Engineer: How does a binder grip strands and loops dominated by arginine, serine and glutamine, where water competes for every hydrogen bond? That is the problem at this site on the bacterial UPF0235 protein J7497_12175.

The target: MAHENIRGNILNVRVTPRASSNRIQVIEQPDGTQLIRVYVTVPPEDGKANDAVIKLLAKELDIAQSSLTILSGHTSRNKKIRML

The starting minibinder: MRELRRALERIVDEALRRARSGIELDDLLNESMDEFHRRVIFPGGPPSEREQREIARMFREMDRLLRRYAGDRERLRRELIRLFFDHARRYLQ

Co-folded model of the target and the binder:
């Protein structure tokens, strides 16, 4: 039940805090890239949302949290996250 | 039940009218249904873990419908309303 269609080692992530459920959606964009929509129930404060995003991605991808690194967008809803 | 269905029809119809792309439609529906859950279905506080899993299931089905019926607006409208209604009625007796 991992999102097996996720390609590449750098994920373009858009985070929506205060969602009604923790969930992930993979969107195939017209230019051939993927946008990973990540919804977390936590409020938008920095740190809390980033922790929840990493936890949710690791769970859905069935990998260790330490395999995910936020490369950019630490304070933005739009993040680039490296998957090792 | 009629009021629930009409509310959900309005959510779907507003999203369909406003969206300029499938990606924007997806975004608007996620936003509207998250708000509907907070304001209408679970106004007393966050849903339980089981309820959250049911919500997540609804959104996964929504995503499938958006992909399957991207070129058939009338069919997509009906399927979305049915999905949201079947989900929501479980909580609003």

Analyst: Every structure and effect here is predicted, with no binding measurements involved. Each step mutates the best design so far, the parent sequence, and is judged against it.

Engineer: What about D34F? This helix 2 aspartate touches target A19, hydrogen-bonds to S20's side chain and backbone, and forms a salt bridge with R23.

Analyst: Predicted affinity decreases sharply, and no reliable complex emerges. Phenylalanine offers neither the charge nor the hydrogen bonds, which probably explains it.

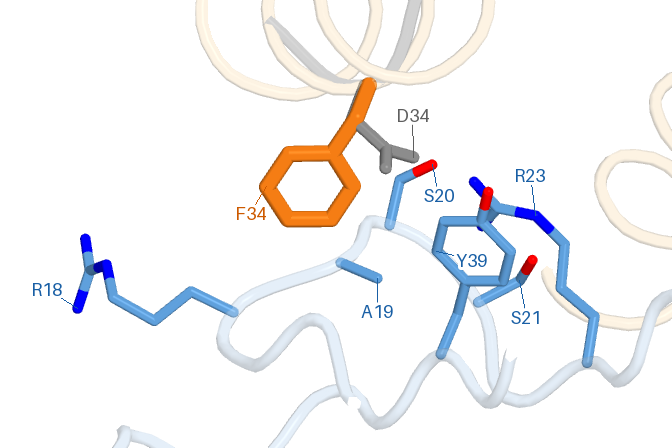
D34F overlaid on the parent's pose near target A19, S20 and R23, with the old side chain gray, the new one orange and target residues blue. In every panel, a dashed line is a polar contact in that particular model; only those that persist from model to model count as bonds in the text.

Engineer: And D34M, replacing the same aspartate with something flexible?

Analyst: It is predicted to bind far worse, again without a settled placement. Flexibility apparently cannot replace the carboxylate.

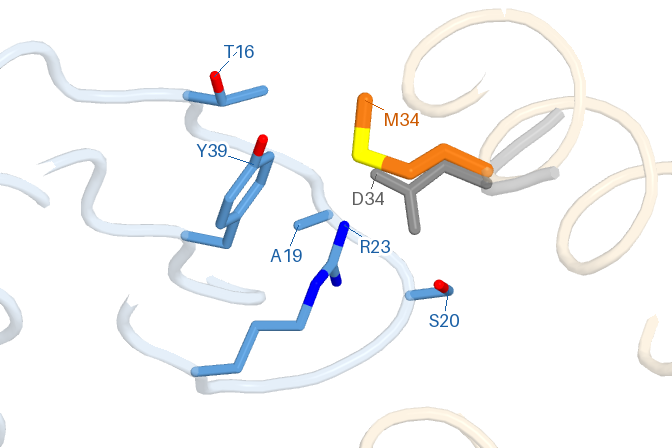
D34M near target A19, S20 and R23.

Engineer: Take I23L, I55T and F59E together. Helix 2's I23 touches target I27 and Q29. On helix 3, I55 meets target S20 and S21, and F59 lies against target R23.

Analyst: The trio is predicted to be strongly deleterious, and its position is uncertain. Lost nonpolar packing may matter, but no mutation is isolated.

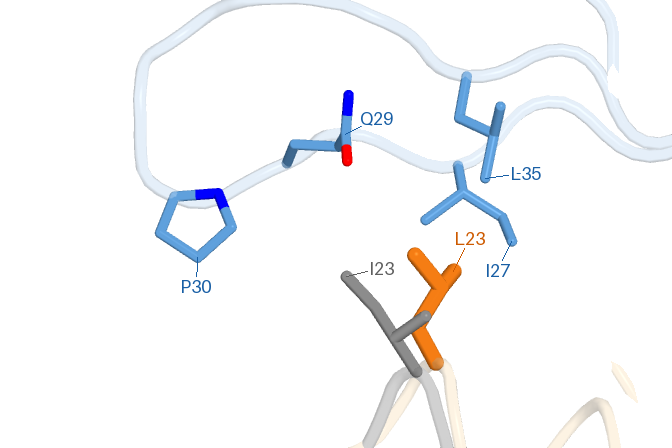
I23L overlaid on the parent's pose near target I27 and Q29.

Engineer: What does A56S do? This helix 3 alanine only grazes target S21, N22 and R23.

Analyst: Predicted affinity increases greatly, and A56S enters the parent sequence. The serine hydrogen-bonds to target S21 and the N22 backbone, while binder Q52 gains contact with S21. A small hydroxyl seems to reach these polar partners without crowding them.

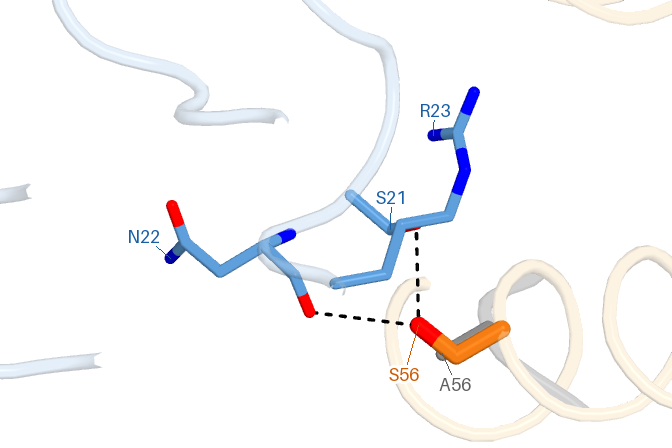
A56S beside target S21, N22 and R23.

Engineer: Then Q52N, shortening the helix 3 glutamine that now touches target S21?

Analyst: It is predicted to be neutral and is not kept. Asparagine retains that contact and bonds to the target's N22 backbone. Binder loop residue P47 meets target T41, but binder H37 loses its hydrogen bond to target S20, so the changes may cancel.

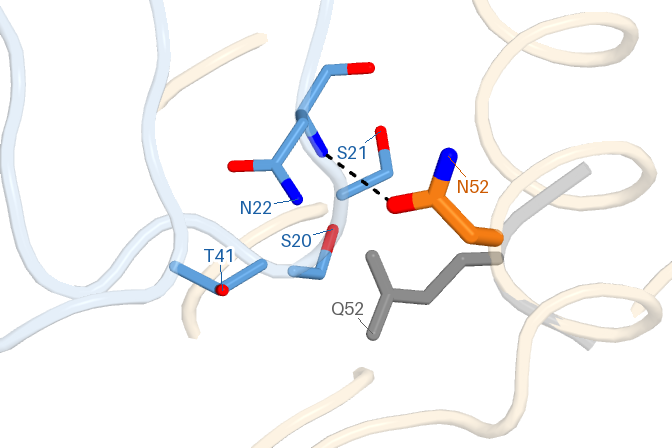
Q52N with target S20, S21, N22 and T41.

Engineer: How about R38A, I55E and F59I? Helix 2's R38 bonds to the target's R18 backbone, and the other two cover target S20, S21 and R23.

Analyst: By the model, this variant is much less likely to bind. It has no dependable pose, so blaming the lost bond or altered packing is conjecture.

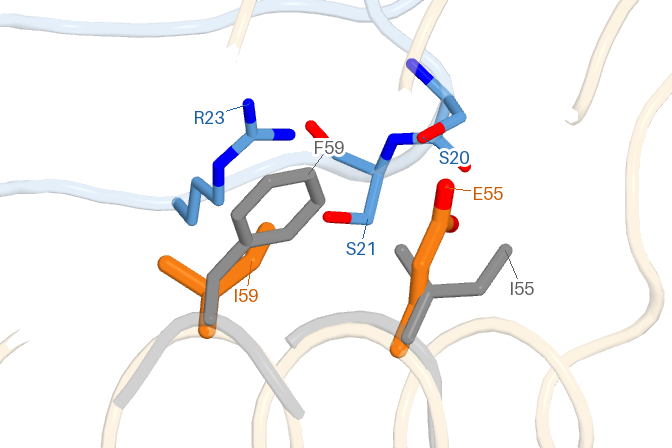
I55E and F59I overlaid on the parent's pose near target S20, S21 and R23.

Engineer: And D26S, where a helix 2 aspartate hydrogen-bonds to target Q25?

Analyst: Predicted affinity is about unchanged, and the parent sequence stays. Serine preserves the bond, though binder D27 loses contact with target R37. The charge looks dispensable in this setting.

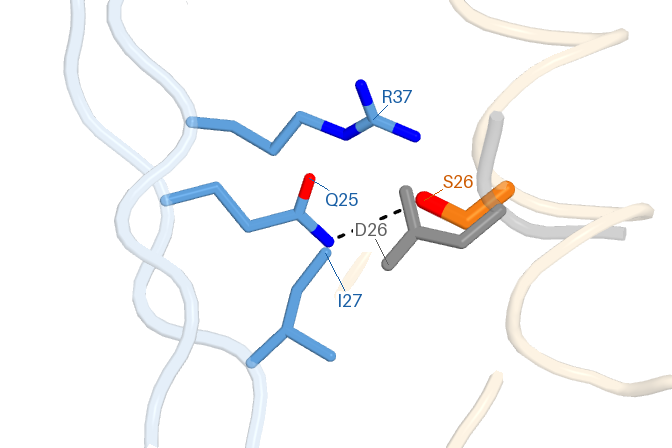
D26S near target Q25, I27 and R37.

Engineer: What of D34A, S56G and D63G? Binder D34 and S56 engage the target stretch from A19 to R23, while helix 3's D63 touches and bonds to target Q25.

Analyst: This step is predicted to be highly deleterious, leaving no credible docking. All three lose their polar groups, and glycines may also loosen the helix.

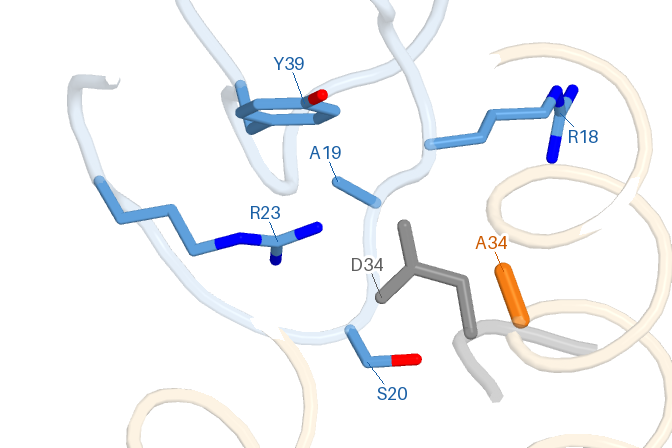
D34A near target A19, S20 and R23.

Engineer: Consider I23Y, N30Q and D63R. Binder I23 touches target I27, and binder D63 bonds to target Q25. Helix 2's N30 bonds to target R23 and rests against Y39.

Analyst: The combination is predicted to bind worse. Tyrosine still touches target I27, and glutamine adds bonds to target Q25 and Y39. However, arginine touches Q25 without bonding, and binder D27 leaves target R37. The added bonds may not repay the cost of fitting larger residues.

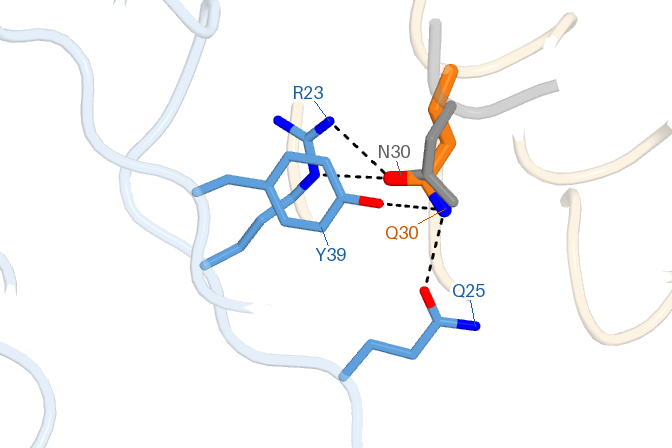
N30Q with target R23, Q25 and Y39.

Engineer: What happens with D26T, at the aspartate bonded to target Q25?

Analyst: Predicted affinity decreases. Threonine hardly reaches Q25, and binder D27 again loses target R37. Serine shares that second loss without penalty, so I suspect threonine's branching misplaces its hydroxyl.

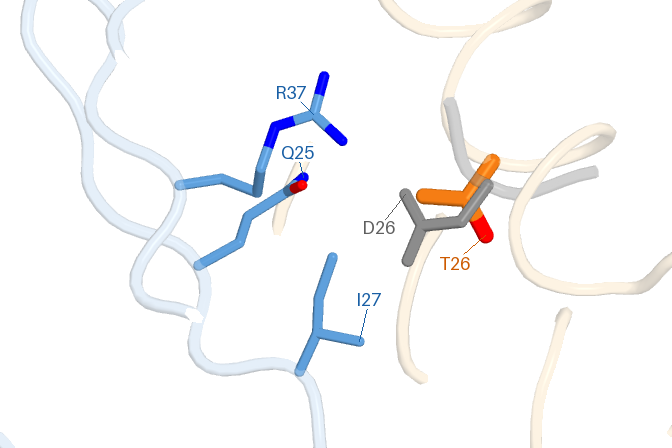
D26T near target Q25, I27 and R37.

Engineer: And I23L, D26E and S56K? The old residues contact target I27, Q25, and the S21 and N22 pair, respectively.

Analyst: This is predicted to bind much worse. Leucine keeps its contact, but glutamate only brushes target Q25 and I27. Lysine trades serine's bonds for a salt bridge with target E60, plausibly a poor exchange, though its share is unknown.

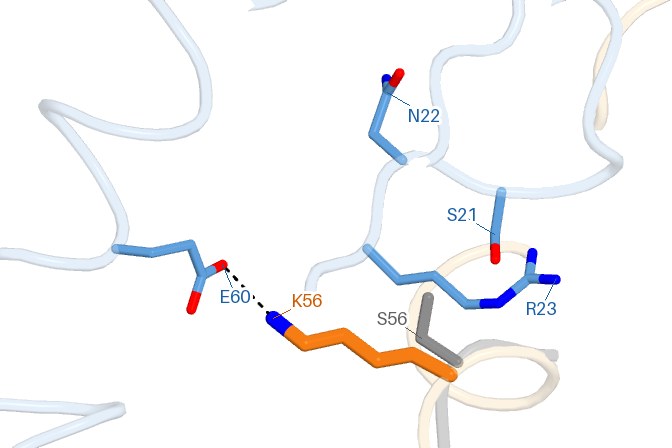
S56K with target S21, N22 and E60.

Engineer: What about S56Y alone, replacing the serine bonded to target S21 and N22?

Analyst: Predicted affinity decreases steeply. Tyrosine lies against target R23 and makes neither bond. Its hydroxyl probably sits too far from the helix.

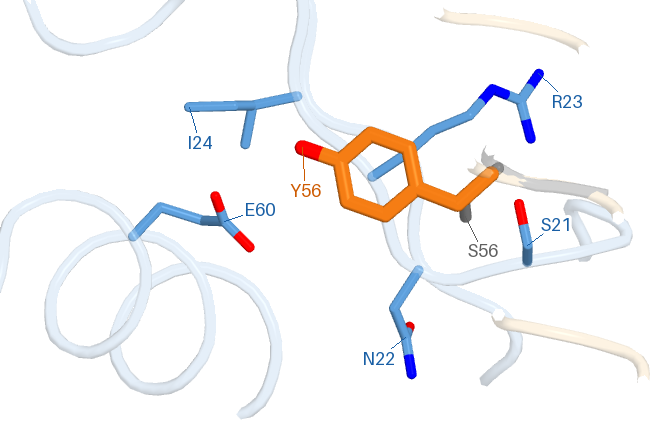
S56Y beside target S21, N22 and R23.

Engineer: How does D63E fare, lengthening the aspartate that touches and bonds to target Q25?

Analyst: It is predicted to be beneficial and joins A56S in the parent sequence. Glutamate keeps both interactions, and the backbone of binder I23 gains a hydrogen bond to target R37. The extra reach may let the helices settle differently.

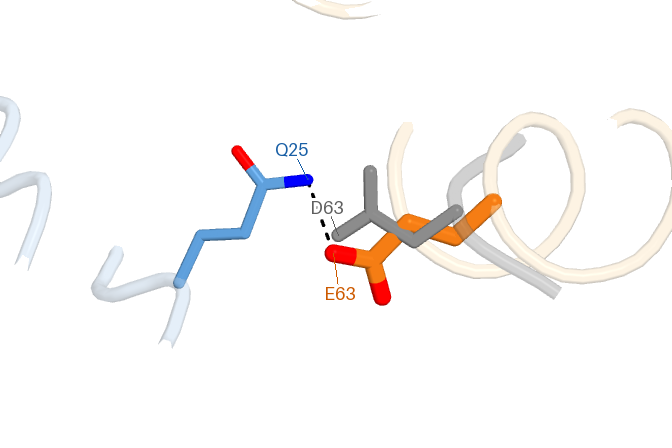
D63E beside target Q25.

Engineer: What does D26S do in this background? The aspartate now has a salt bridge with target R37 as well as its Q25 bond.

Analyst: Here it is predicted to be deleterious. Serine keeps only the Q25 bond. Target R37 also loses binder I23 and D27, and D27 loses a salt bridge with target R14. The aspartate now seems to support a wider network.

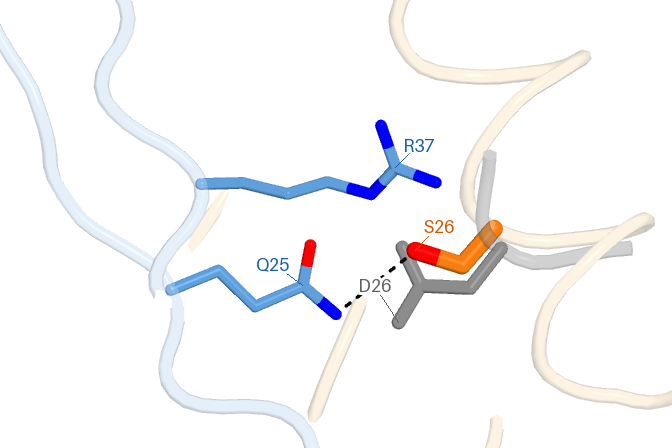
D26S with target Q25 and R37.

Engineer: And N30V, I55Y and F59Y? Binder N30 contacts target R23 and Y39, while the others cover target S20, S21 and R23.

Analyst: The model finds this far less likely to bind and cannot place it reliably. Losing the amide, adding bulk or both could be responsible.

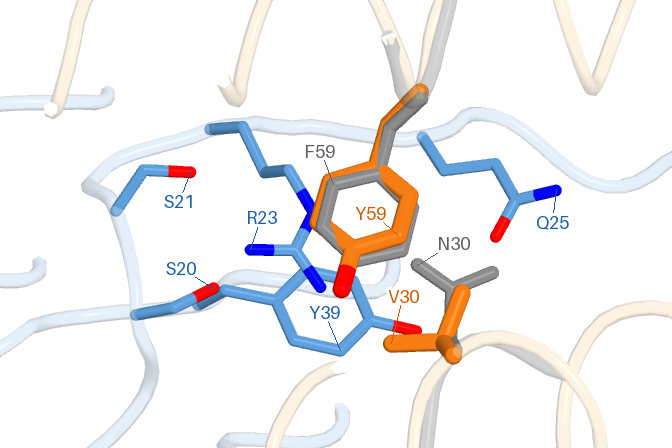
N30V and F59Y near target S20, R23 and Y39.

Engineer: What about N30V alone, at that contact with target R23 and Y39?

Analyst: It too is predicted to bind far worse, with no trustworthy pose, so the tyrosines are not needed for a large loss. Valine cannot hydrogen-bond through its side chain and suits helices poorly, and either could matter.

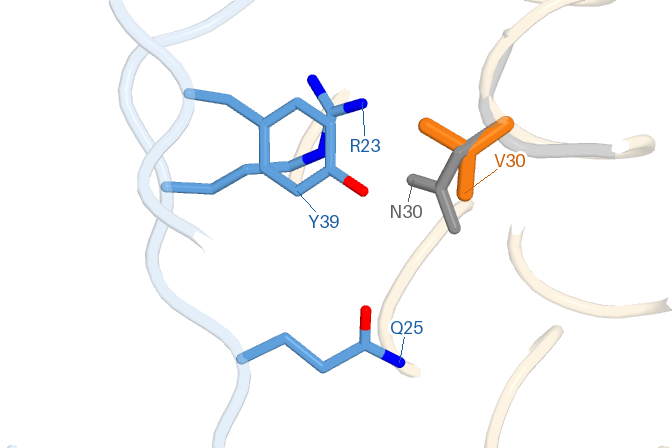
N30V overlaid on the parent's pose near target R23, Q25 and Y39.

Engineer: Take D26S, Q52N and E63I. Binder D26 engages target Q25 and R37, binder Q52 touches target S21, and binder E63 touches and bonds to Q25.

Analyst: Predicted affinity increases, and all three are kept. Serine bonds to target R37, asparagine adds the target N22 backbone bond, and isoleucine rests against target Q25. Binder N30 gains bonds to target Q25 and Y39, perhaps compensating for glutamate's departure. As with Q52N alone, binder P47 meets target T41 and binder H37 loses its bond to target S20. Neither D26S nor Q52N helps singly, but E63I never appears alone, so credit belongs to the combination.

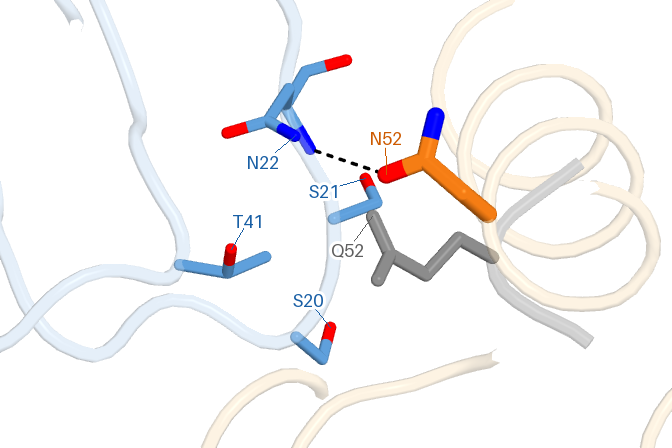
Q52N with target S20, S21, N22 and T41.

Engineer: Which design comes out best overall?

Analyst: That one, carrying D26S, Q52N, A56S and D63I relative to the start. It is predicted to bind far better than the starting design, with a confidently modelled interface.

Its sequence: MRELRRALERIVDEALRRARSGIELSDLLNESMDEFHRRVIFPGGPPSERENREISRMFREMIRLLRRYAGDRERLRRELIRLFFDHARRYLQ

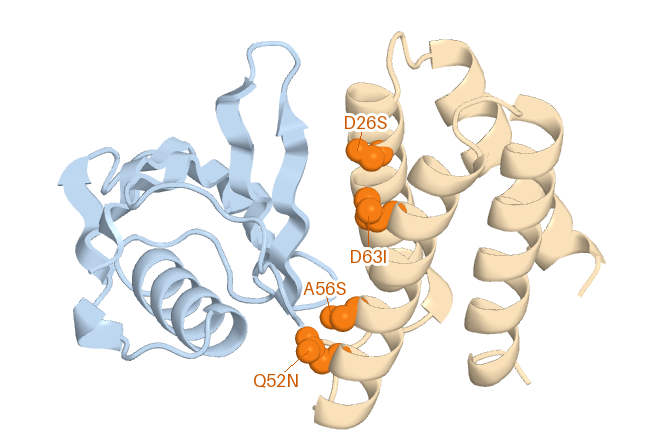
The final complex, with the target pale blue, the binder pale orange and side chains that differ from the start as orange spheres.

Engineer: What does this target want from a binder?

Analyst: The predictions favor short, well-placed polar side chains: aspartate at binder position 34 for target S20 and R23, asparagine at 30 for target R23, Q25 and Y39, and serine at 56 for target S21 and the N22 backbone. Binder I23, I55 and F59 provide surrounding packing, although their individual importance is unresolved. Positions 26 and 63 appear to depend on context, favoring either aspartate with glutamate or, better still, serine with isoleucine alongside binder N52. The predictions argue against nonpolar residues at 34, valine at 30, threonine at 26 and bulk at 56.